How does a small protein hold on to a surface that mixes greasy side chains with positive charges? The site considered here, on a DUF1801 domain-containing protein from a Chloroflexota bacterium, sets aromatic and aliphatic residues among arginines, lysines and loops with exposed backbone. A binder has to cover nonpolar surface while compensating any polar group that it takes away from water.

The target sequence is: MTENERTSAEEFMKSTGPVHELIAKTPDWRGATLARLREIVRDADPAMVEDVKWRRPSNPNGCAVWERDGIVCAGIILKERVRLSFFAGSSLPDPAKLFNAQLKGKSRAIDFSQDGEIDRRALTALIRSAVAHNLAKAGPASARARLSARTRRPGRTVRMARRTTTQRER

The starting design, a helical minibinder of 65 residues, is: RPVDPDNLSTEAAFNRAFDAAEAFLRRRYPGDPEALALIDRMGFSIEIVFDAIDQFPEIRALLRQ

Predicted complex (target, then binder):
Amino acid sequence: MTENERTSAEEFMKSTGPVHELIAKTPDWRGATLARLREIVRDADPAMVEDVKWRRPSNPNGCAVWERDGIVCAGIILKERVRLSFFAGSSLPDPAKLFNAQLKGKSRAIDFSQDGEIDRRALTALIRSAVAHNLAKAGPASARARLSARTRRPGRTVRMARRTTTQRER
Amino acid sequence: RPVDPDNLSTEAAFNRAFDAAEAFLRRRYPGDPEALALIDRMGFSIEIVFDAIDQFPEIRALLRQ
């Protein structure tokens, strides 16, 4: 993703919007990690809608949220990690075993540590599985409409995956 | 007022869902260590609010009133 087609000017033009601001408010390795995840998500499905949501007193800056017919995943800045959560994660194939955070319900998540690697190929496959899951839930009429809208294909494609966690929260 | 538990995209809707989930868990399971741990984690792992809504139909009912 470096400079195959663009320079710092194009990177600067990507420096707008609420997810950019969330990253800028996190001037450490967590912000850098979220920025890398953002690029992977956007490359996996350029039709993804990106925003920042769920601001609370405990997390006033909110979370990065990526949607395609519902929430695909969310990027969460935590104290000692960056979490990418997939809200339909229990329904997604995860052959690379990316999901490593313990969750009980339908959600699964990937916790990234400071020196952790990001498996871009596996993550792209997982993200695309989550998109496909959302599109399938929308039903046949919506699926036909989306297939028609696929005429707009960005450059090359990349996909995603998710790791399962468990918690004995009741 | 009413919050669609399947669309918590606004801050107000999410905060209402968070508060409803916490209030329900404290009322229904007072002092339960697992309920307290879930409430604590909801403050930092927002997907857990959705997990709670999935597990407890009464929270959905609270959000629709």
């Amino acid at each position: 993703m470096t400079e195959n087609e663009r320079t710092s000017a194009e990177e600067f033009m990507k420096s707008t919007g609420p997810v950019h601001e969330l990253i800028a408010k996190t001037p450490d390795w967590r912000g850098a990690t979220l920025a890398r995840l953002r690029e992977i998500v956007r490359d996996a499905d350029p039709a993804m809608v990106e925003d920042v949501k769920w601001r609370r007193p405990s997390n006033p800056n909110g979370c990065a949220v990526w949607e395609r017919d519902g929430i695909v995943c969310a990027g969460i800045i935590l104290k000692e990690r960056v979490r990418l959560s997939f809200f339909a994660g229990s329904s997604l194939p995860d052959p690379a075993k990316l999901f490593n955070a313990q969750l009980k319900g339908k959600s699964r998540a990937i916790d990234f540590s400071q020196d952790g690697e990001i498996d871009r190929r596996a993550l792209t496959a997982l993200i695309r599985s989550a998109v496909a899951h959302n599109l399938a839930k929308a039903g046949p009429a919506s699926a036909r409409a989306r297939l028609s809208a696929r005429t707009r294909r960005p450059g090359r494609t990349v996909r995603m995956a998710r790791r399962t966690t468990t918690q004995r929260e009741r | 007022r009413p919050v669609d538990p399947d669309n918590l995209s606004t801050e107000a809707a999410f905060n209402r869902a968070f508060d409803a989930a916490e209030a329900f868990l404290r009322r229904r399971y007072p002092g339960d260590p697992e309920a307290l741990a879930l409430i604590d984690r909801m403050g930092f792992s927002i997907e857990i609010v959705f997990d709670a809504i999935d597990q407890f139909p009464e929270i959905r009912a609270l959000l629709r009133q």

Every complex described here is a computed model, and every outcome is a prediction drawn from such models rather than a measurement. At the start, the binder's opening loop and first helix lie along target K53, W54 and R56, while its third helix runs across the strands bearing target I76 and R83 toward the target's L103 to K106 loop. Each trial makes one substitution in the working design, the best variant up to that point, and only improvements are carried forward.

Trial 1, S9K, is predicted to weaken binding. In the binder's opening loop, S9 rests against target K53. The lysine variant cannot be placed reliably, so its contacts are unknown, but a longer, positive side chain beside another lysine is a plausible source of crowding or repulsion. Serine stays.

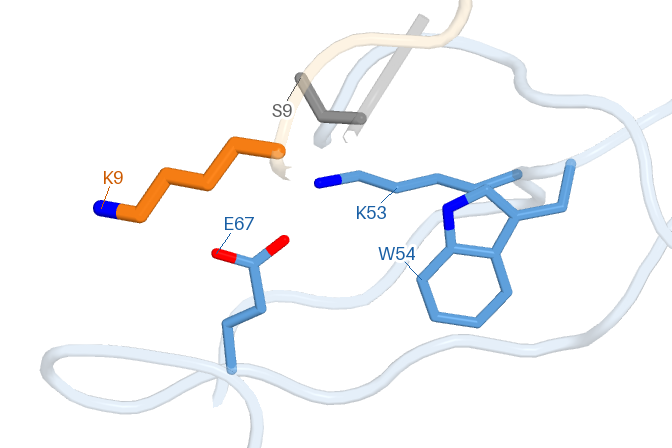
S9K is shown with the old side chain in gray, the new one in orange, and target K53, W54 and E67 in blue. The close-ups each come from a single predicted structure, whose polar contacts are dashed; the text counts only contacts that most of the models share.

Trial 2, E47D, scores above the working design. On the binder's third helix, glutamate forms a salt bridge with target R83 and lies against target S85, F87 and L103. Aspartate, one methylene shorter, keeps the salt bridge, adds a hydrogen bond to S85 and exchanges L103 for target I76 as the binder shifts. The shorter reach probably places the carboxylate where it can serve both arginine and serine. D47 is carried forward.

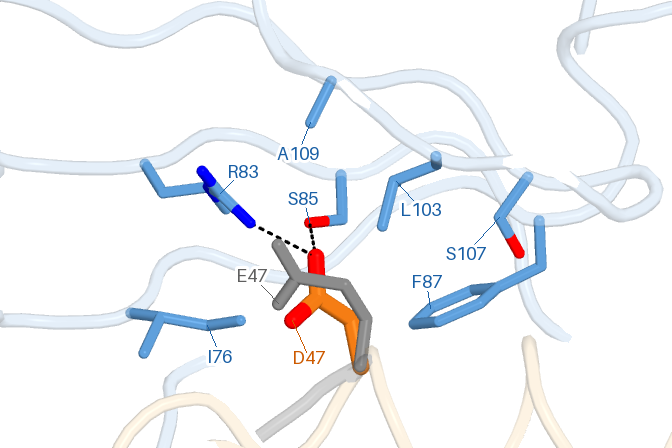
E47D is shown with target I76, R83, S85, F87 and L103.

Trial 3, D51I, is predicted to be very harmful. A turn further along the same helix, binder D51 contacts target L103 and K104 and hydrogen bonds to the backbone of target K104 and G105. Isoleucine keeps no lasting contact, and the binder moves. A hydrocarbon side chain cannot replace those hydrogen bonds, which likely accounts for the loss.

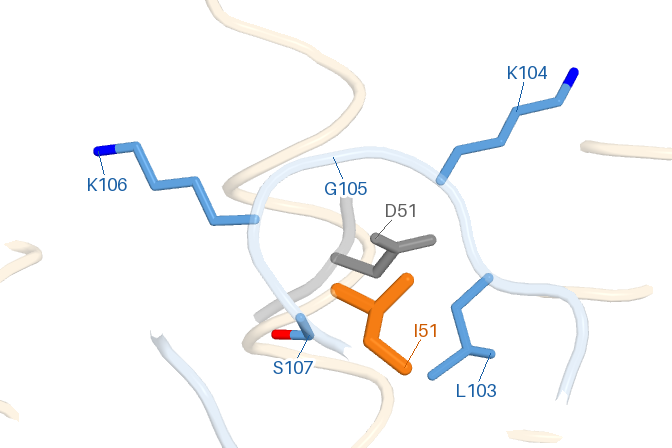
D51I is shown beside the target loop from L103 to S107.

Trial 4, D51L, scores far below the working design. No dependable model of the complex emerges, so only the aspartate's original contacts can guide us. Leucine branches further from the backbone than isoleucine and generally suits helices better, yet it also fares badly. This suggests that the trouble is nonpolar bulk facing the target's backbone. D51 remains.

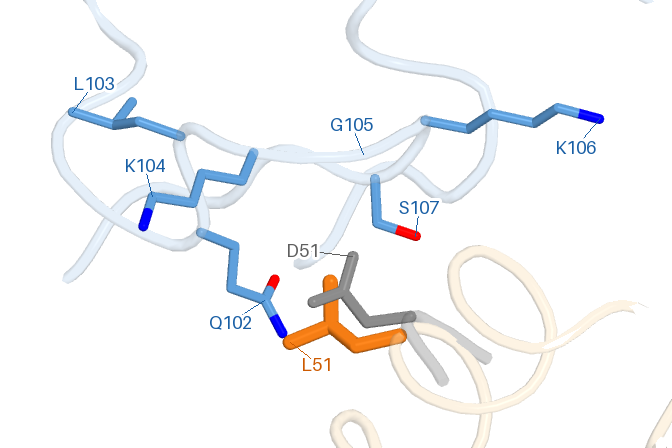
D51L is shown with target residues Q102 to S107.

Trial 5, P2L, is predicted to be harmless. Near the binder's amino terminus, neither proline nor leucine makes sustained contact with the target. Extra hydrophobic surface apparently earns nothing without a partner to cover, and P2 stays.

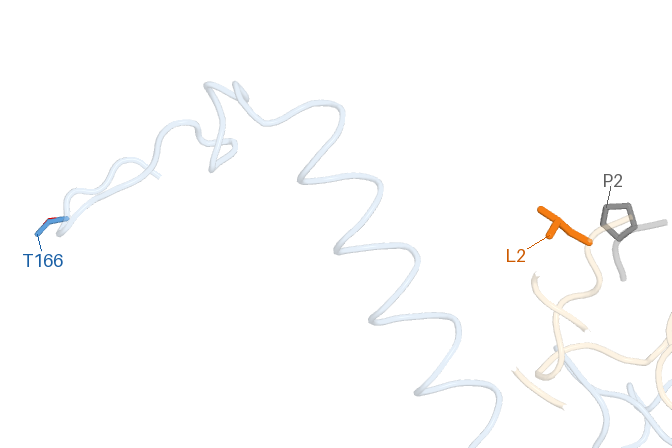
P2L is shown with target T166.

Trial 6, S45A, scores level with the working design. Binder S45, in the loop leading into the third helix, hydrogen bonds to target R83. Alanine lacks the hydroxyl and only grazes target I76, L78 and R83, while binder F44 gains contact with target S58. The gain may offset the loss. Serine is retained.

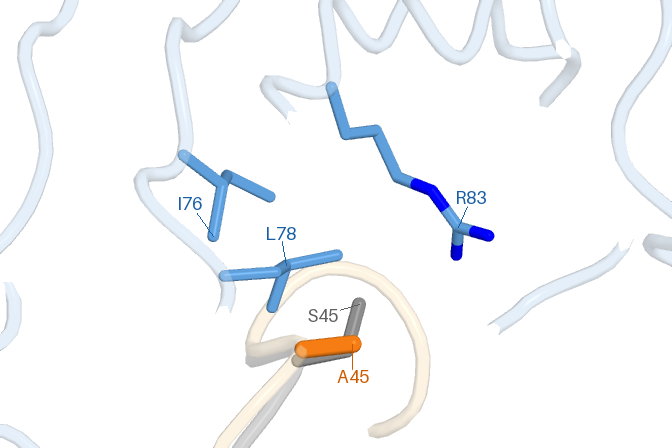
S45A is shown with target I76, L78 and R83.

Trial 7, F50V, leaves predicted binding about the same. From the third helix, binder F50 lies against target W54 and F87. Valine reaches only F87, and binder D47 loses its own contact with that ring. The contacts do not explain why this costs so little, but they show that a residue can look well packed and still be replaceable. F50 stays.

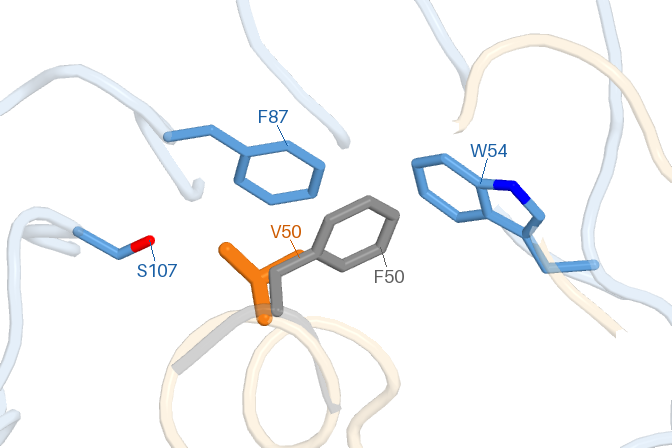
F50V is shown with target W54, F87 and S107.

Trial 8, E11Q, is predicted to strengthen binding. Glutamate on the binder's first helix only brushes target R55, whereas glutamine hydrogen bonds to that residue's backbone. The binder also shifts, bringing its F44 against target S58. An acid might seem the natural neighbor for arginine, but an amide can donate hydrogen bonds as well as accept them, which may suit the main chain here better. Q11 joins D47 in the working design.

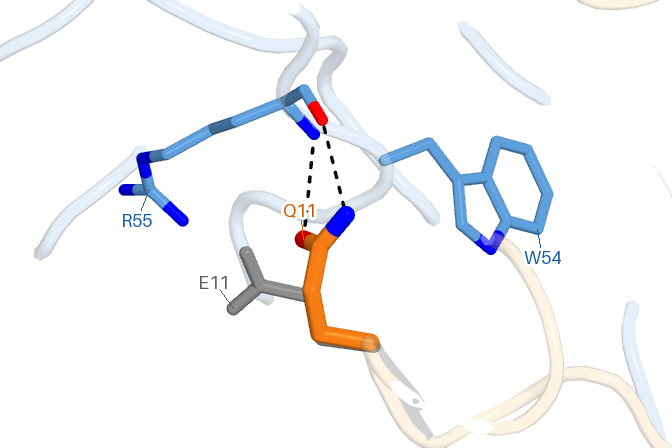
E11Q is shown with target W54 and R55, with the old binder laid onto the new pose.

Trial 9, F14A, scores below the working design. The ring of binder F14, on the first helix, spans target W54 and R56, while alanine touches only W54. As the binder moves, its S45 loses the hydrogen bond to target R83, its I46 leaves target C63 and I76, and its R60 approaches the like charge of target K106. The large side chain therefore seems to help seat the wider interface.

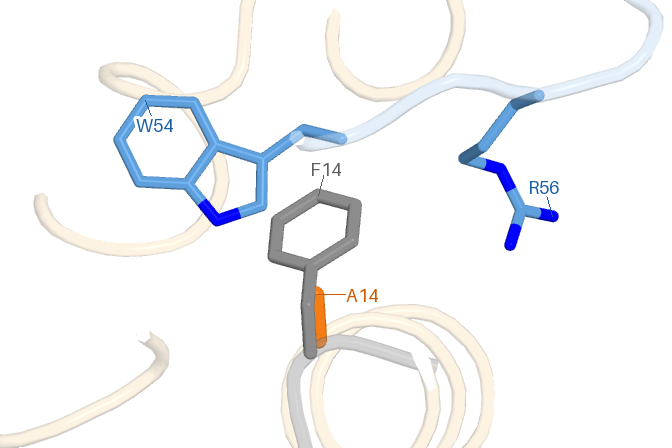
F14A is shown with target W54 and R56.

Trial 10, N15A, is predicted to be harmful. Binder N15 hydrogen bonds to target R56 from the first helix, and alanine has no persistent contact. In the shifted complex, binder Q11 gains a hydrogen bond to the backbone of target W54, but this apparently cannot make up for releasing R56. Asparagine is kept.

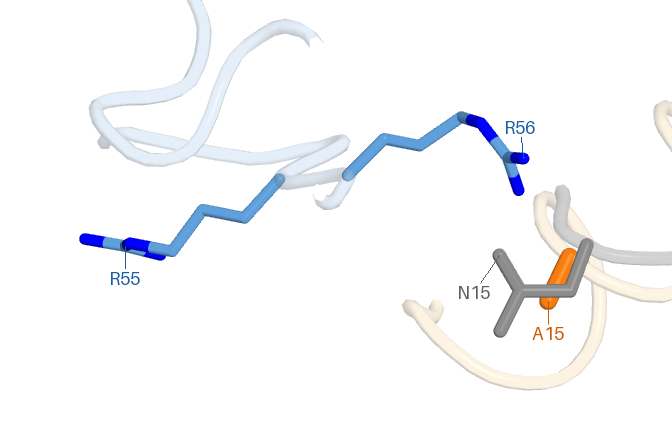
N15A is shown with target R55 and R56.

Trial 11 repeats S45A, which now scores far below the working design. Again the hydroxyl that bonds to target R83 is removed, but this time the binder has no trustworthy placement. The only sequence difference from trial 6 is Q11, so the arrangement adopted with glutamine may depend more on the serine, although there are no contacts to confirm it. Tolerance in one background need not transfer to another.

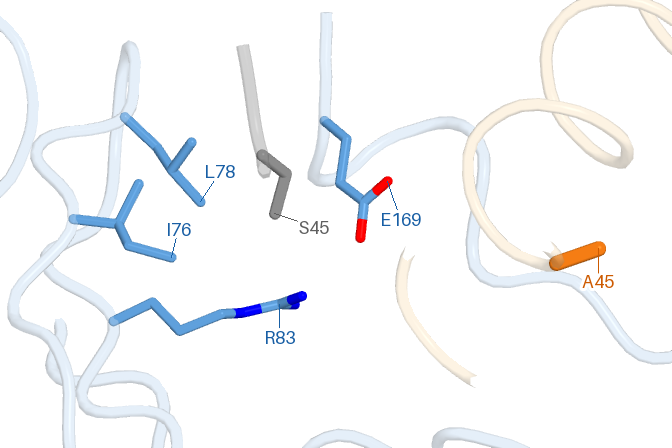
S45A is shown with target I76, L78, R83 and E169, with the variant laid onto the earlier design's pose.

Trial 12, R41K, is predicted to be neutral. Binder R41, on the second helix, makes only glancing contact with target E169. Lysine preserves the charge but finds no regular partner as the binder shifts. There was probably little to lose, and R41 stays.

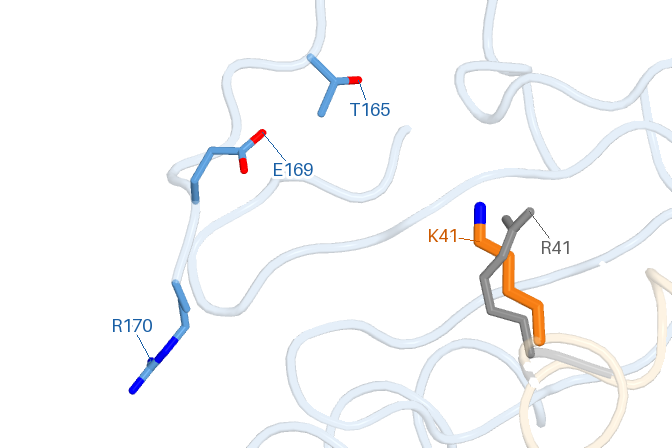
R41K is shown with target T165, E169 and R170.

Trial 13, I46F, scores about the same as the working design. At the start of the third helix, binder I46 sits against target W54, C63 and I76. Phenylalanine keeps W54 but otherwise meets target R56 and N59. The binder moves, gaining a salt bridge from its D19 to target R56 while bringing its R60 near target K106. The larger ring seems to trade one set of contacts for another of similar worth, and it is not adopted.

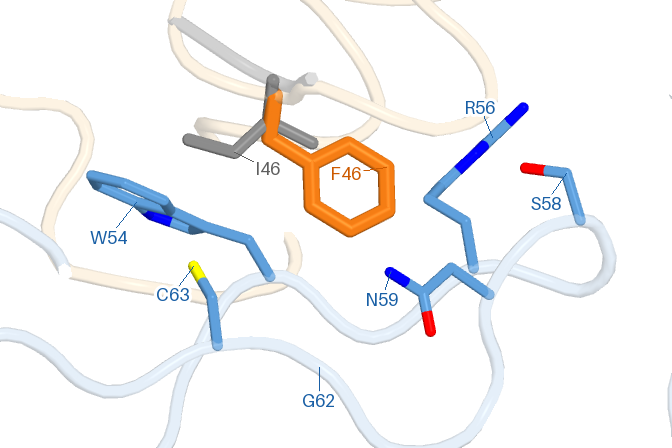
I46F is shown with target W54, R56, N59 and C63, with the old binder laid onto the new pose.

Trial 14, E34V, makes no clear difference to predicted binding. Neither residue at this position on the binder's second helix engages the target consistently. The binder does shift, a reminder that movement alone says little about the quality of a design. E34 stays.

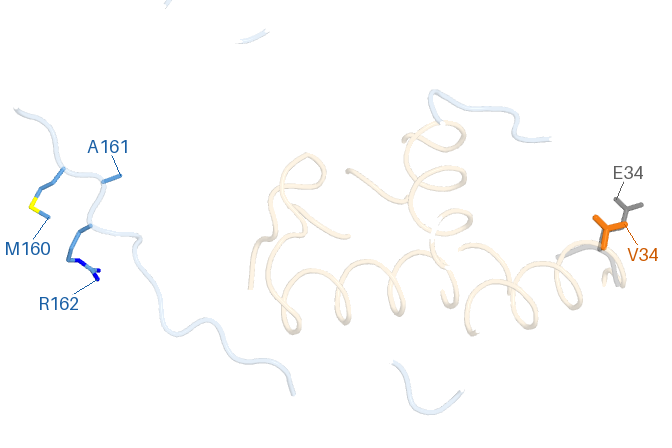
E34V is shown with target M160, A161 and R162.

Trial 15, I46P, is predicted to be helpful. Proline covers the same target residues as isoleucine: W54, C63 and I76. The binder settles differently, and its S9 now hydrogen bonds to target K53 and E67, although its S45 releases target R83 and its R60 nears target K106. Proline disrupts the middle of a helix but often fits the first turn, where a backbone NH is not needed for helical hydrogen bonding. It may steady the helix start while preserving the nonpolar contact. P46 is carried forward.

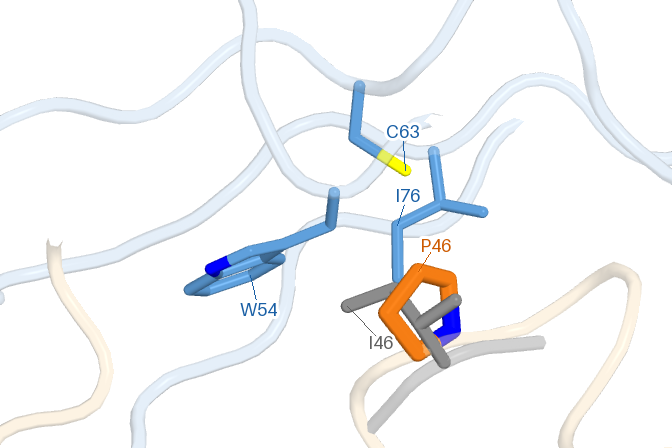
I46P is shown with target W54, C63 and I76.

Trial 16, F18L, is predicted to weaken binding. Both side chains reach from the binder's first helix to target R56, but with leucine, hydrogen bonds from binder N15 to R56 and from binder S9 to target K53 disappear. An aromatic face can attract arginine's flat, positive group in a way that leucine cannot, so F18 may hold R56 in place for N15.

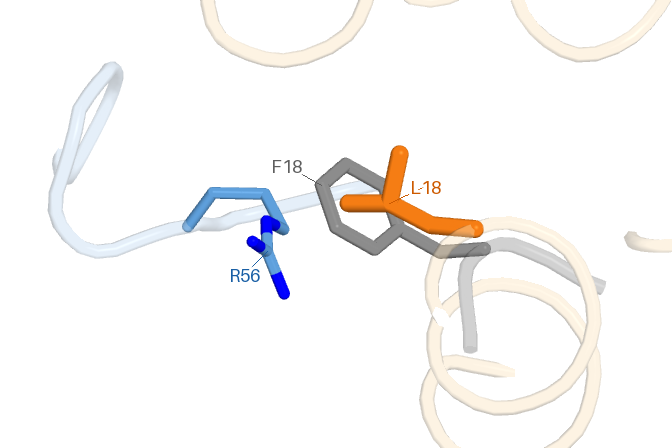
F18L is shown with target R56.

Trial 17, I48E, scores on a par with the working design. Binder I48, on the third helix, just skims target R83 and L103, while glutamate forms a salt bridge with R83. That arginine already pairs with binder D47, and the added attraction may only repay the cost of taking another charge partly out of water. I48 is retained.

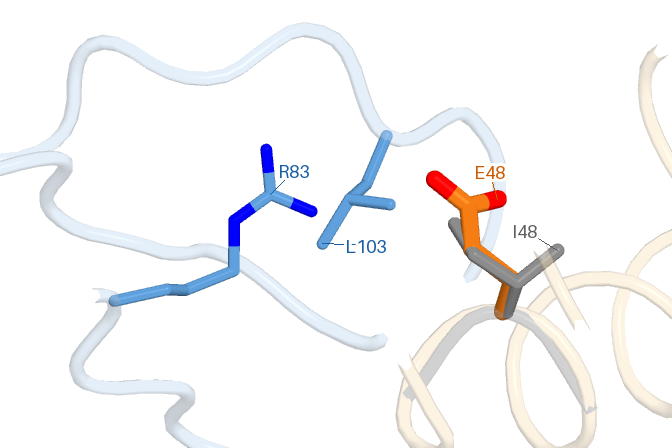
I48E is shown with target R83 and L103.

Trial 18, D51S, is predicted to be harmless. Binder D51 lies against target L103 and bonds to the backbone of target K104 and G105. Serine contacts K104 and keeps the hydrogen bond to its backbone, while binder D19 gains a salt bridge with target R56. Set beside isoleucine and leucine, albeit in a later background, this suggests that a compact hydrogen bonding group matters more here than negative charge. D51 stays.

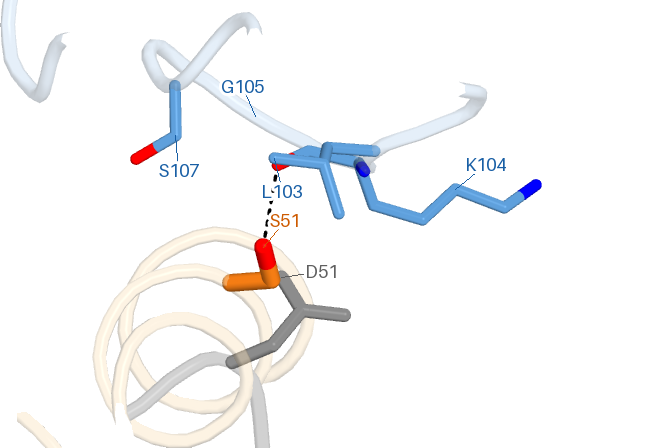
D51S is shown with target L103, K104, G105 and S107.

The best design of the series carries E11Q, I46P and E47D. It scores far above the starting design, and its interface is modelled with confidence.

Its sequence is: RPVDPDNLSTQAAFNRAFDAAEAFLRRRYPGDPEALALIDRMGFSPDIVFDAIDQFPEIRALLRQ

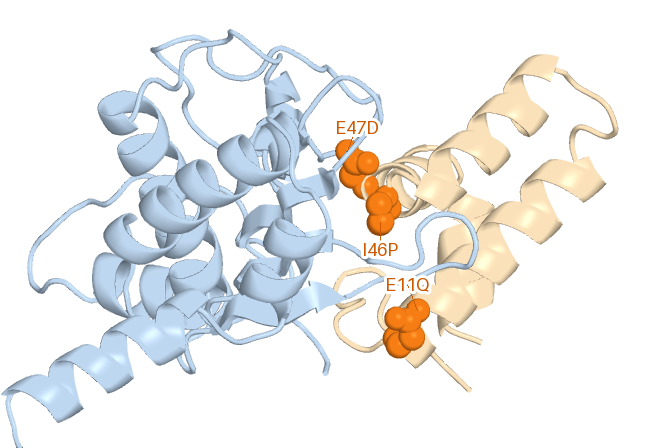
The whole final complex is shown with the target in pale blue, the binder in pale orange, and the side chains that differ from the start as orange spheres.

What, then, does this target want from a binder? Along target K53 to R56, the predictions favor aromatic packing supported by neutral hydrogen bonding groups. Binder F14 covers target W54 and R56, binder F18 and N15 share R56, and binder Q11 reaches the backbone of target R55. Serine suits binder position 9, beside target K53 and E67.

Along the binder's third helix, the predictions favor proline at 46 against target W54, C63 and I76, a short acid at 47 for target R83 and S85, and a small polar residue at 51, aspartate or serine, for the backbone around target K104. Binder position 50 accepts either phenylalanine or valine, and the substitutions tried at 2, 34, 41 and 48 bring no predicted gain.

The predictions argue against lysine at binder position 9, trimming 14 or 15 to alanine, replacing the ring at 18 with leucine, and especially a branched hydrocarbon at 51. Removing the hydroxyl at 45 is also risky, since its predicted cost ranges from negligible to large depending on the rest of the binder.